Nanobody design against a gammaproteobacterial DUF469 domain-containing protein

Target sequence: MTTNRSKRLRKKLYVGEFQVLGFAFSCKVNADDDTQYDVLLDSFIDFIESRNLVMGGGANHESFDGFVVAEGRYDSATDEDRAAVEKWLNEHAICSQVQVEALVDINHGE

Starting nanobody: EVQLLESGGGEVQPGGSLRLSCAASGFPFEIMTMSWYRQAPGKQREWVSIISFNGRTNYAESVKGRFTISRDNAKNTLYLQMSSLRAEDTAVYYCARVRGFGSSGGNEKYVNYWGQGTLVTVKP

This is the structural model for those sequences.
């Protein structure tokens, strides 16, 4: 119910033109040792940061999952970002069963 | 502006308990991985515990069974419940927002933002 609010209030509530979108991802990981796993994490972080994205998440020997958002306060991740993440993960040797979810509002759950 | 504000530190006798809090603002707390680190006098800062956006936790071996990390997403607050405290737990404890964590737990290279720290002193 976010209609006719002032610009200042819309910015505070992250609604309207200030809506912020992000997406979750997951995959299975088949790593032989901790170094492959840490390399995956380091490489993925480098990749998403090159697109001005950040994540919160983690990986273990069986799975890698996280949530990706754009770095800027009012910037959104895009479907192009989703496609790039999906491609990157599918091309990584130890990742399989890649799932990249649809964009959702990170403040309001949609 | 990302802000992390720790509280709850203080002096305690061996075997005692404390709960640390970290009030977070300026980012969507519930989708980020959060961590606690500590630095004892004259030592390097070390990882203590981590909690992922989806609730997975891990602990440094030295605190397993004694410390519990938790989060309250409605209050944008990270917690560390410490029990059975020992002299070697004396340190400044830091709240951290992290990009993620590896199989062996946290590593400072993944930290985006640090809090200012809160001092915990366990009397000998």
């Amino acid at each position: 119910m976010t209609t006719n609010r002032s610009k200042r209030l819309r910015k505070k509530l992250y609604v309207g033109e200030f809506q912020v979108l992000g997406f979750a991802f997951s995959c299975k990981v088949n790593a032989d040792d901790d170094t492959q796993y840490d390399v995956l994490l380091d490489s993925f972080i480098d990749f998403i940061e090159s697109r001005n994205l950040v994540m919160g998440g983690g990986a273990n020997h069986e799975s890698f999952d996280g949530f990706v958002v754009a770095e800027g306060r009012y910037d959104s991740a895009t479907d192009e970002d989703r496609a790039a993440v999906e491609k990157w993960l599918n091309e990584h040797a130890i990742c399989s069963q890649v799932q990249v979810e649809a964009l959702v509002d990170i403040n309001h759950g949609e | 502006e990302v802000q992390l504000l720790e509280s709850g530190g203080g002096e305690v006798q061996p075997g005692g308990s404390l709960r640390l809090s970290c009030a977070a603002s300026g980012f969507p707390f519930e989708i980020m991985t959060m961590s606690w680190y500590r630095q004892a006098p004259g030592k390097q800062r070390e990882w203590v515990s981590i909690i992922s956006f989806n609730g997975r936790t891990n602990y440094a071996e030295s605190v397993k069974g004694r410390f519990t990390i938790s989060r309250d997403n409605a209050k944008n607050t990270l917690y560390l419940q410490m029990s059975s405290l020992r002299a070697e737990d004396t340190a400044v404890y830091y709240c951290a927002r992290v990009r993620g964590f590896g199989s062996s737990g946290g590593n400072e290279k993944y930290v985006n933002y640090w809090g200012q720290g809160t001092l915990v002193t366990v009397k000998p």

The site combined a helical face of the target (L41, D42, I45, E49) with strands carrying a glycine run (G56 to G58), D65, F67 and V69. The nanobody's CDR1 and CDR2 loops lay mainly against the strands, while CDR3 reached the helix. Numbering is sequential along each chain and follows no antibody scheme. All structures and outcomes here were computed predictions, untested by experiment.

1. The first mutant combined T33N in CDR1 with N54R in CDR2. T33 had touched target G56 and hydrogen-bonded to the G57 backbone, while N54 had bonded to target D65. Predicted binding was preserved, and the starting design remained the incumbent. N33 kept the backbone bond and R54 formed a salt bridge with D65, apparently trading like for like.

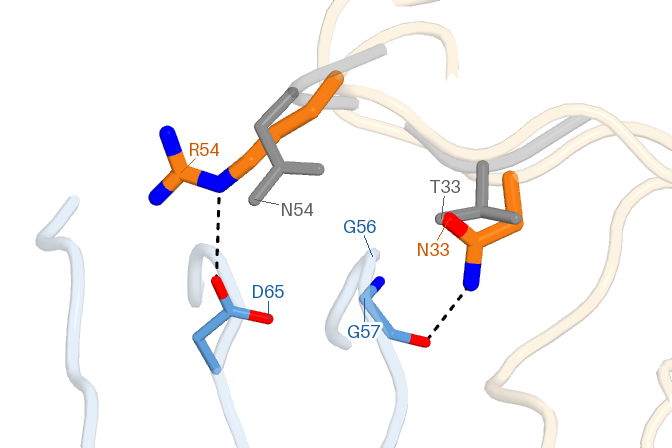
T33N and N54R beside target G56, G57 and D65, with old side chains gray, new ones orange and target residues blue. Dashes in these pictures mark polar contacts in a single prediction; the description keeps to bonds found in a majority of the models.

2. T33H came with R97Y and S103N in CDR3. R97 had no stable target contact, while S103 had bonded to target D34 and touched Y37. The prediction was unfavorable. N103 added contacts with target N60 and H61, but H33 lost threonine's bond to the G57 backbone, a plausible cause.

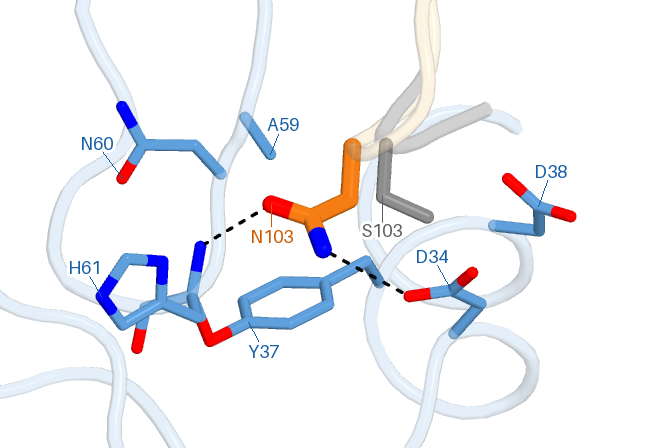
S103N near target D34, Y37, N60 and H61.

3. P28L changed a CDR1 contact with target I106, and Y110D replaced a CDR3 tyrosine that lay against target L41 and I45 and bonded to D42. Against the incumbent, the mutant lost heavily on predicted affinity. It could not be placed reliably, though an aspartate near the acidic D42 may have been repelled.

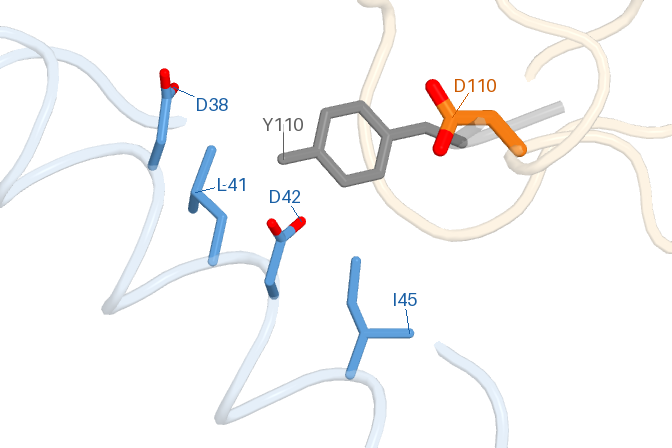
Y110D near target D38, L41, D42 and I45.

4. I31L, G102M and S103A were tried together. In CDR1, I31 had packed against target F67, V69 and I106; G102 had grazed target D38, L41 and A59; S103 had bonded to D34. The mutations sharply reduced modelled binding. Alanine cannot make serine's side-chain bond, but without a dependable structure the cause stayed open.

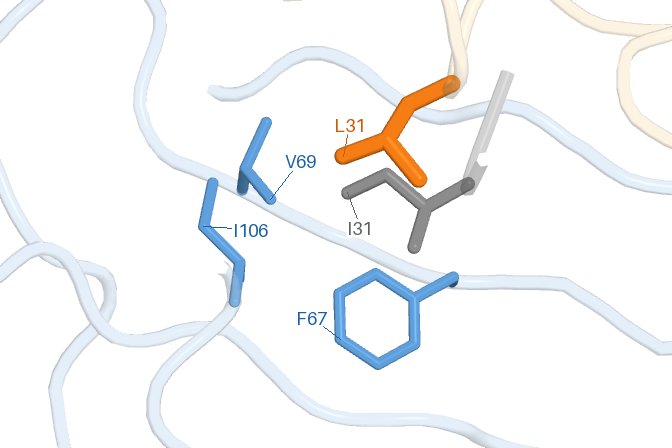
I31L near target F67, V69 and I106.

5. G100L, F101S and G102I rewrote a CDR3 stretch where F101 had rested on target G58 and both glycines had only skimmed the surface. The mutant was expected to equal the incumbent. L100 packed against target L41, M55, G57, G58 and F64, and S101 made backbone bonds with G57 and A59. Lost packing at binder S103 and Y110 may have offset these contacts.

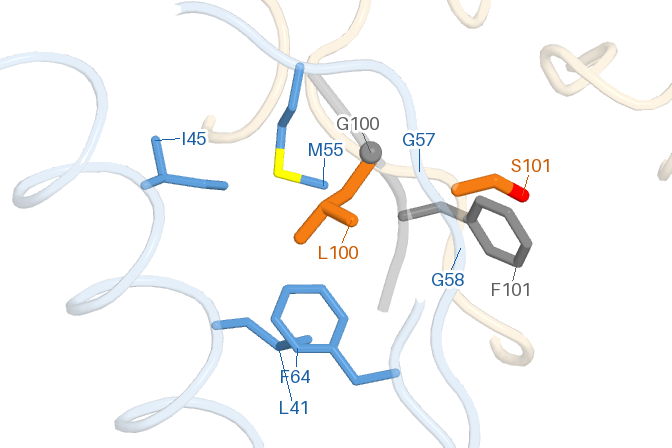
G100L and F101S near target L41, M55, G57, G58 and F64.

6. T33V, S103I and Y110E removed three hydroxyls from residues that had bonded to target G57, D34 and D42, respectively. The combination seemed strongly unfavorable to predicted binding. No reliable arrangement emerged, and giving up three polar anchors at once was a possible reason.

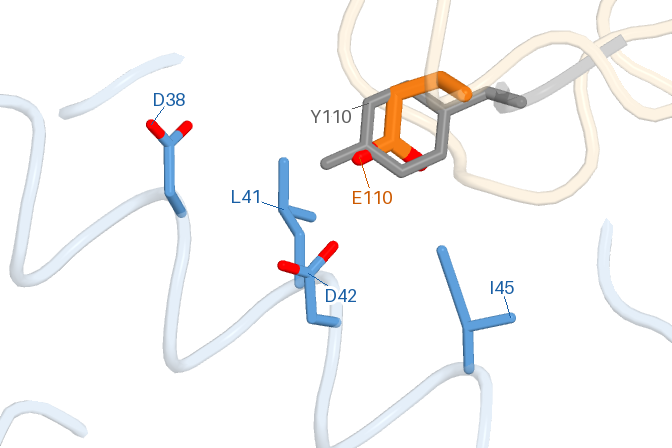
Y110E near target D38, L41, D42 and I45.

7. I31V shortened the side chain facing target F67, V69 and I106, while G100L and G102L enlarged the glycines near target L41. Predicted binding improved, and this mutant became the incumbent. V31 kept F67 and I106, L102 made only glancing contact, and L100 packed against target L41, I45, M55 and G57. Filling that hydrophobic space probably helped, although L100 had brought no net gain with different partners in mutant 5.

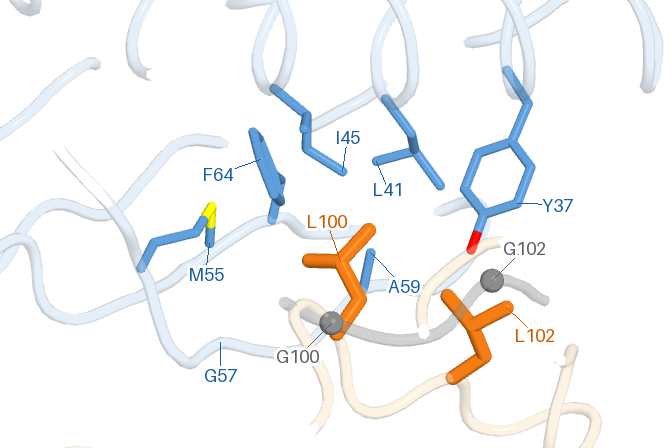
G100L and G102L near target Y37, L41, I45 and M55.

8. F53M, N54V and L102I followed. In CDR2, F53 had covered target G56, G57, G66 and F67, whereas binder N54 and L102 had made only light contact. The computed effect was very unfavorable. M53 retained only F67, binder V54 had no stable partner, and binder R56 lost its salt bridge to D65, suggesting that CDR2 had loosened.

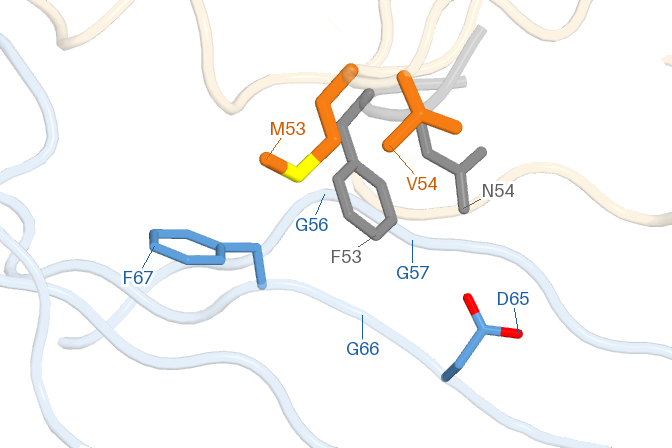
F53M and N54V near target G56, G57, D65 and F67.

9. R56S, R99F and Y110V replaced two arginines, paired with target D65 and E49 respectively, and the tyrosine bonded to D42. The mutant lost to the incumbent on predicted affinity by a wide margin. Its placement was uncertain, perhaps because three links to the target's acidic residues went together.

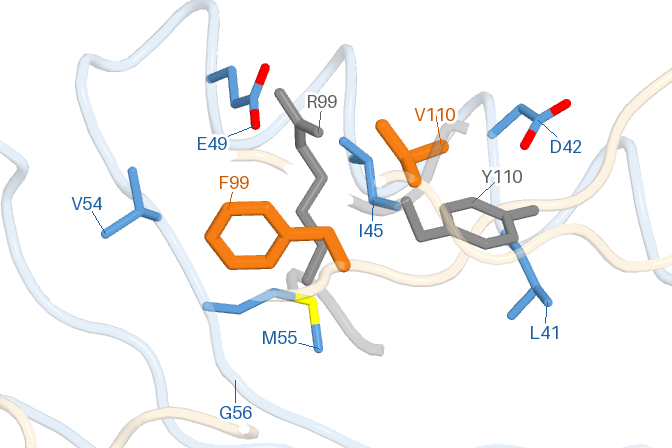
R99F and Y110V, overlaid on the incumbent's pose, near target D42, I45 and E49.

10. R99Y, F101Y and L102Y put three tyrosines into CDR3. R99 had contacted target I45, E49 and G57, F101 had lain along target G57 to A59, and L102 had brushed Y37, L41 and A59. The mutations reduced predicted binding. Y99 hydrogen-bonded to E49 and Y102 to target D38, but losing the salt bridge and L100's contact with target M55 may have cost more.

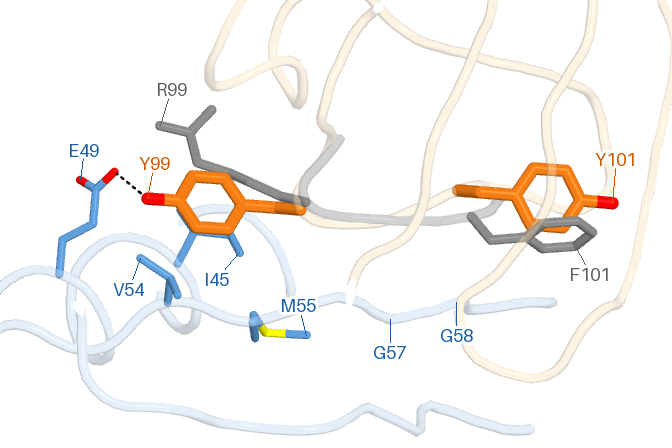
R99Y and F101Y near target I45, E49, M55 and G58.

11. F53M and R56Y replaced the ring over the target's strands and the arginine paired with D65. The mutant was expected to match the incumbent, which stayed. M53 touched only target F67 and Y56 found no stable partner, so the contacts did not explain the tie. It suggested that F53M alone had not caused the drop in mutant 8.

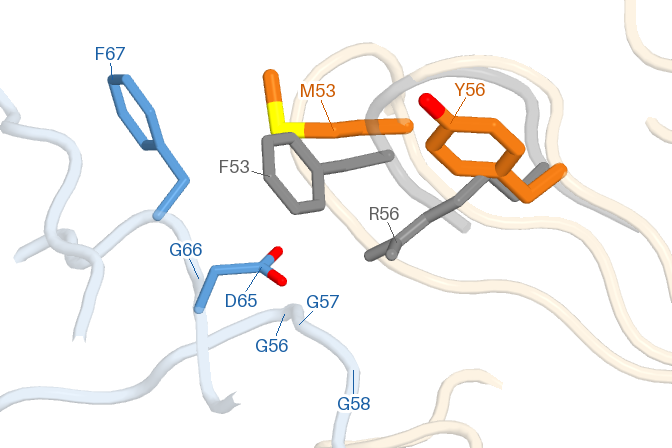
F53M and R56Y near target G57, D65 and F67.

12. P28Y altered the contact with target I106, and R99H the salt bridge to target E49. The pair seemed inconsequential for predicted binding. Y28 bonded to the I106 backbone, while H99 bonded to E49 and the target's M55 backbone. These may have balanced the loss of salt bridges from binder positions 56 and 99.

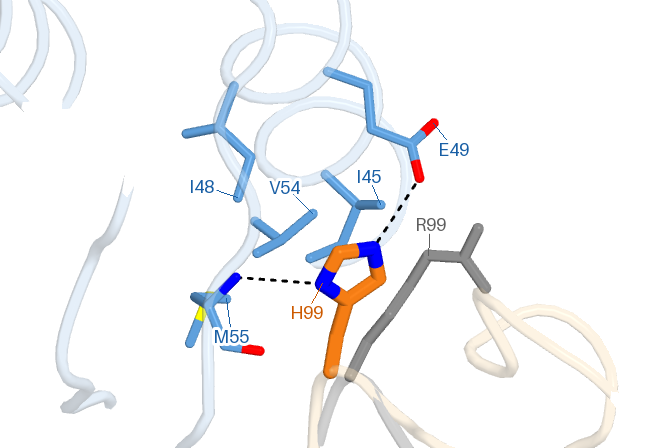
R99H near target I45, E49, V54 and M55.

13. L102R replaced a leucine that had grazed target L41, and Y110E the tyrosine on target D42 and I45. Modelled binding was preserved. E110 sat near the like-charged D42, and binder K109 lost its salt bridge there. R102, however, paired with target D38 and D42, which probably compensated.

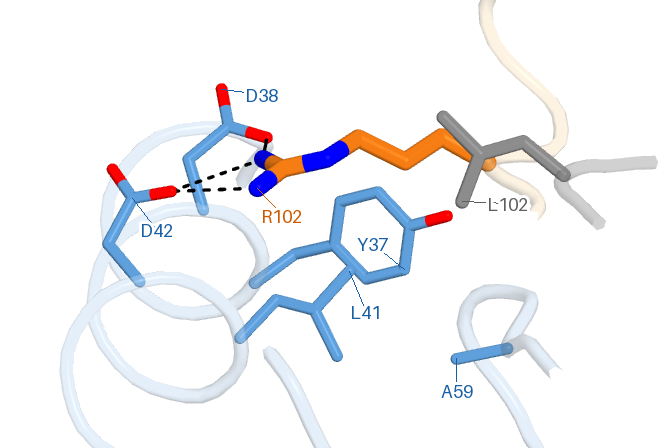
L102R near target D38, L41 and D42.

14. V31I restored isoleucine where valine had touched target F67 and I106, and R56N removed a partner of target D65. The predicted effect was unfavorable. I31 touched V69 in place of I106, and N56 made no lasting contact. Since mutant 11 had tolerated losing R56, the larger residue at 31 was a suspect, though it was not tested alone.

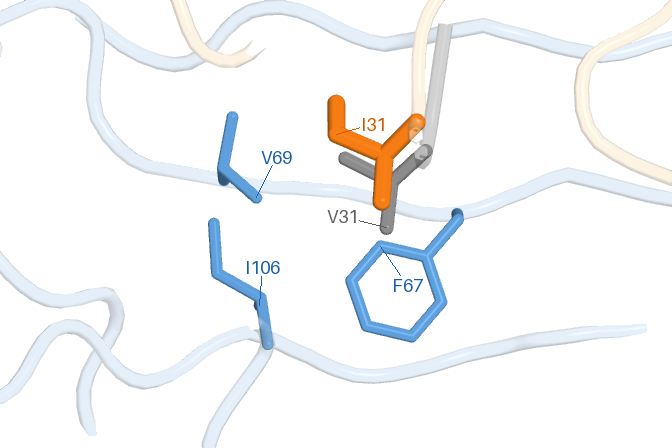
V31I near target F67, V69 and I106.

15. F101Y and S103K changed residues whose backbones had bonded to the target strand, F101 at G57 and A59 and S103 at A59. The mutant tied with the incumbent on predicted affinity. Those bonds persisted and K103 touched target N60, consistent with a stretch held mainly through its backbone.

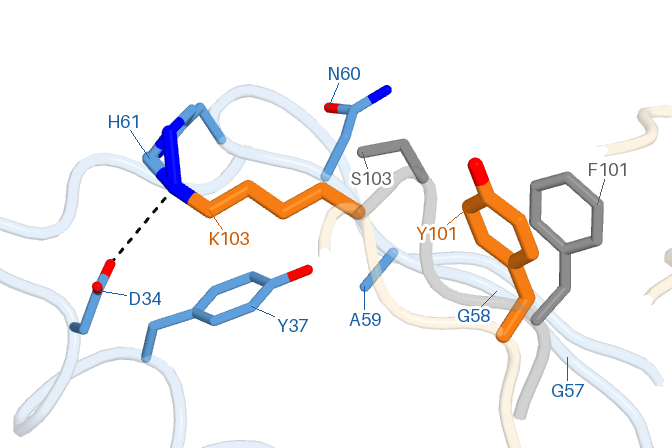
F101Y and S103K near target G57, G58, A59 and N60.

16. M32F changed a CDR1 residue resting on target M55, and F53Y added a hydroxyl to the ring over target G56, G57, G66 and F67. Together they improved predicted binding and were carried forward. F32 spread across target V54, M55 and V69, while Y53 kept its packing and bonded to target D65 and the G66 backbone. Either the wider packing or the new bonds could have been responsible.

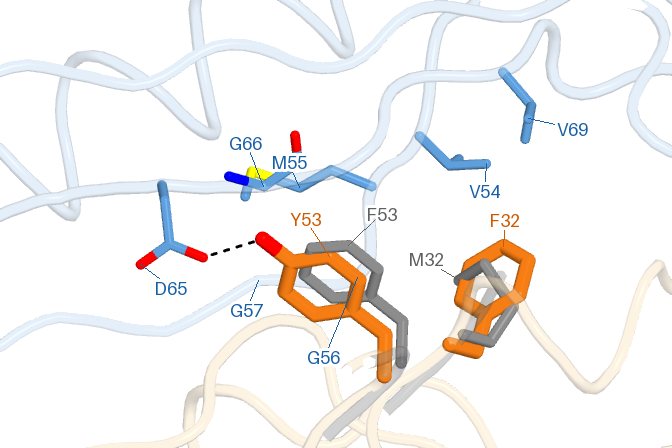
M32F and F53Y near target V54, M55, D65, G66 and V69.

17. T33N was joined by G106V and N112D in CDR3. T33 had bonded to the target's G57 backbone, binder G106 had no stable contact, and N112 had brushed target E49. The mutant was expected to surpass the incumbent, and replaced it. N33 kept the bond, neither V106 nor D112 engaged the target steadily, and F32's contact with V69 and Y53's bond to G66 lapsed. The contacts left the gain unexplained.

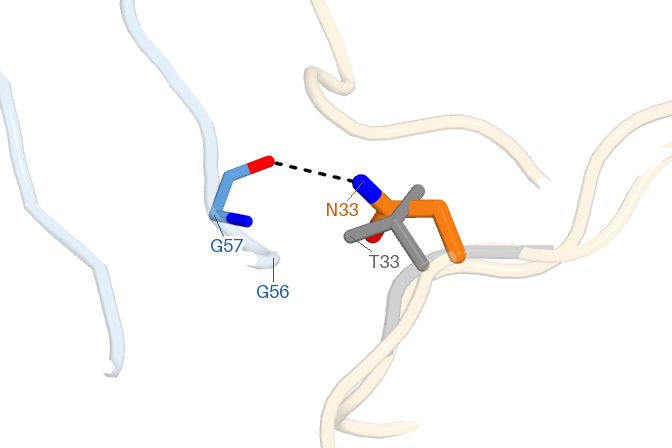
T33N near target G56 and G57.

Mutant 17 was the best design overall, carrying I31V, M32F, T33N, F53Y, G100L, G102L, G106V and N112D. It was predicted to bind far better than the starting nanobody, and its interface was modelled with confidence.

Final sequence: EVQLLESGGGEVQPGGSLRLSCAASGFPFEVFNMSWYRQAPGKQREWVSIISYNGRTNYAESVKGRFTISRDNAKNTLYLQMSSLRAEDTAVYYCARVRLFLSSGVNEKYVDYWGQGTLVTVKP

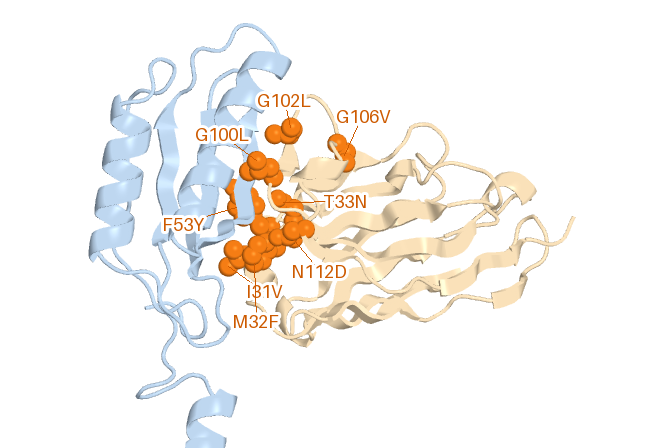
The final complex, with the target pale blue, the binder pale orange and the mutated side chains as orange spheres.

The predictions favored a binder that paired its CDR3 backbone (positions 99, 101 and 103) with target G57 and A59 and set a leucine at 100 against target L41, I45 and M55. Over the strands, the best combination had a compact valine at 31 on target F67, an aromatic at 32 on target V54 and M55, a small hydrogen-bonding residue at 33 for G57, and a tyrosine at 53 reaching D65. The acidic helix suited positive or hydrogen-bonding partners, with binder R99 at E49 and binder K109 and Y110 at D42. Every gain came from grouped mutations, so these individual preferences remained inferences.

The predictions argued against removing several polar anchors at once, giving up the bond from position 33, or crowding positions 99, 101 and 102 with tyrosines. They also disfavored an acidic residue at 110, which was tolerated only in the mutant that offered the helix an arginine at 102.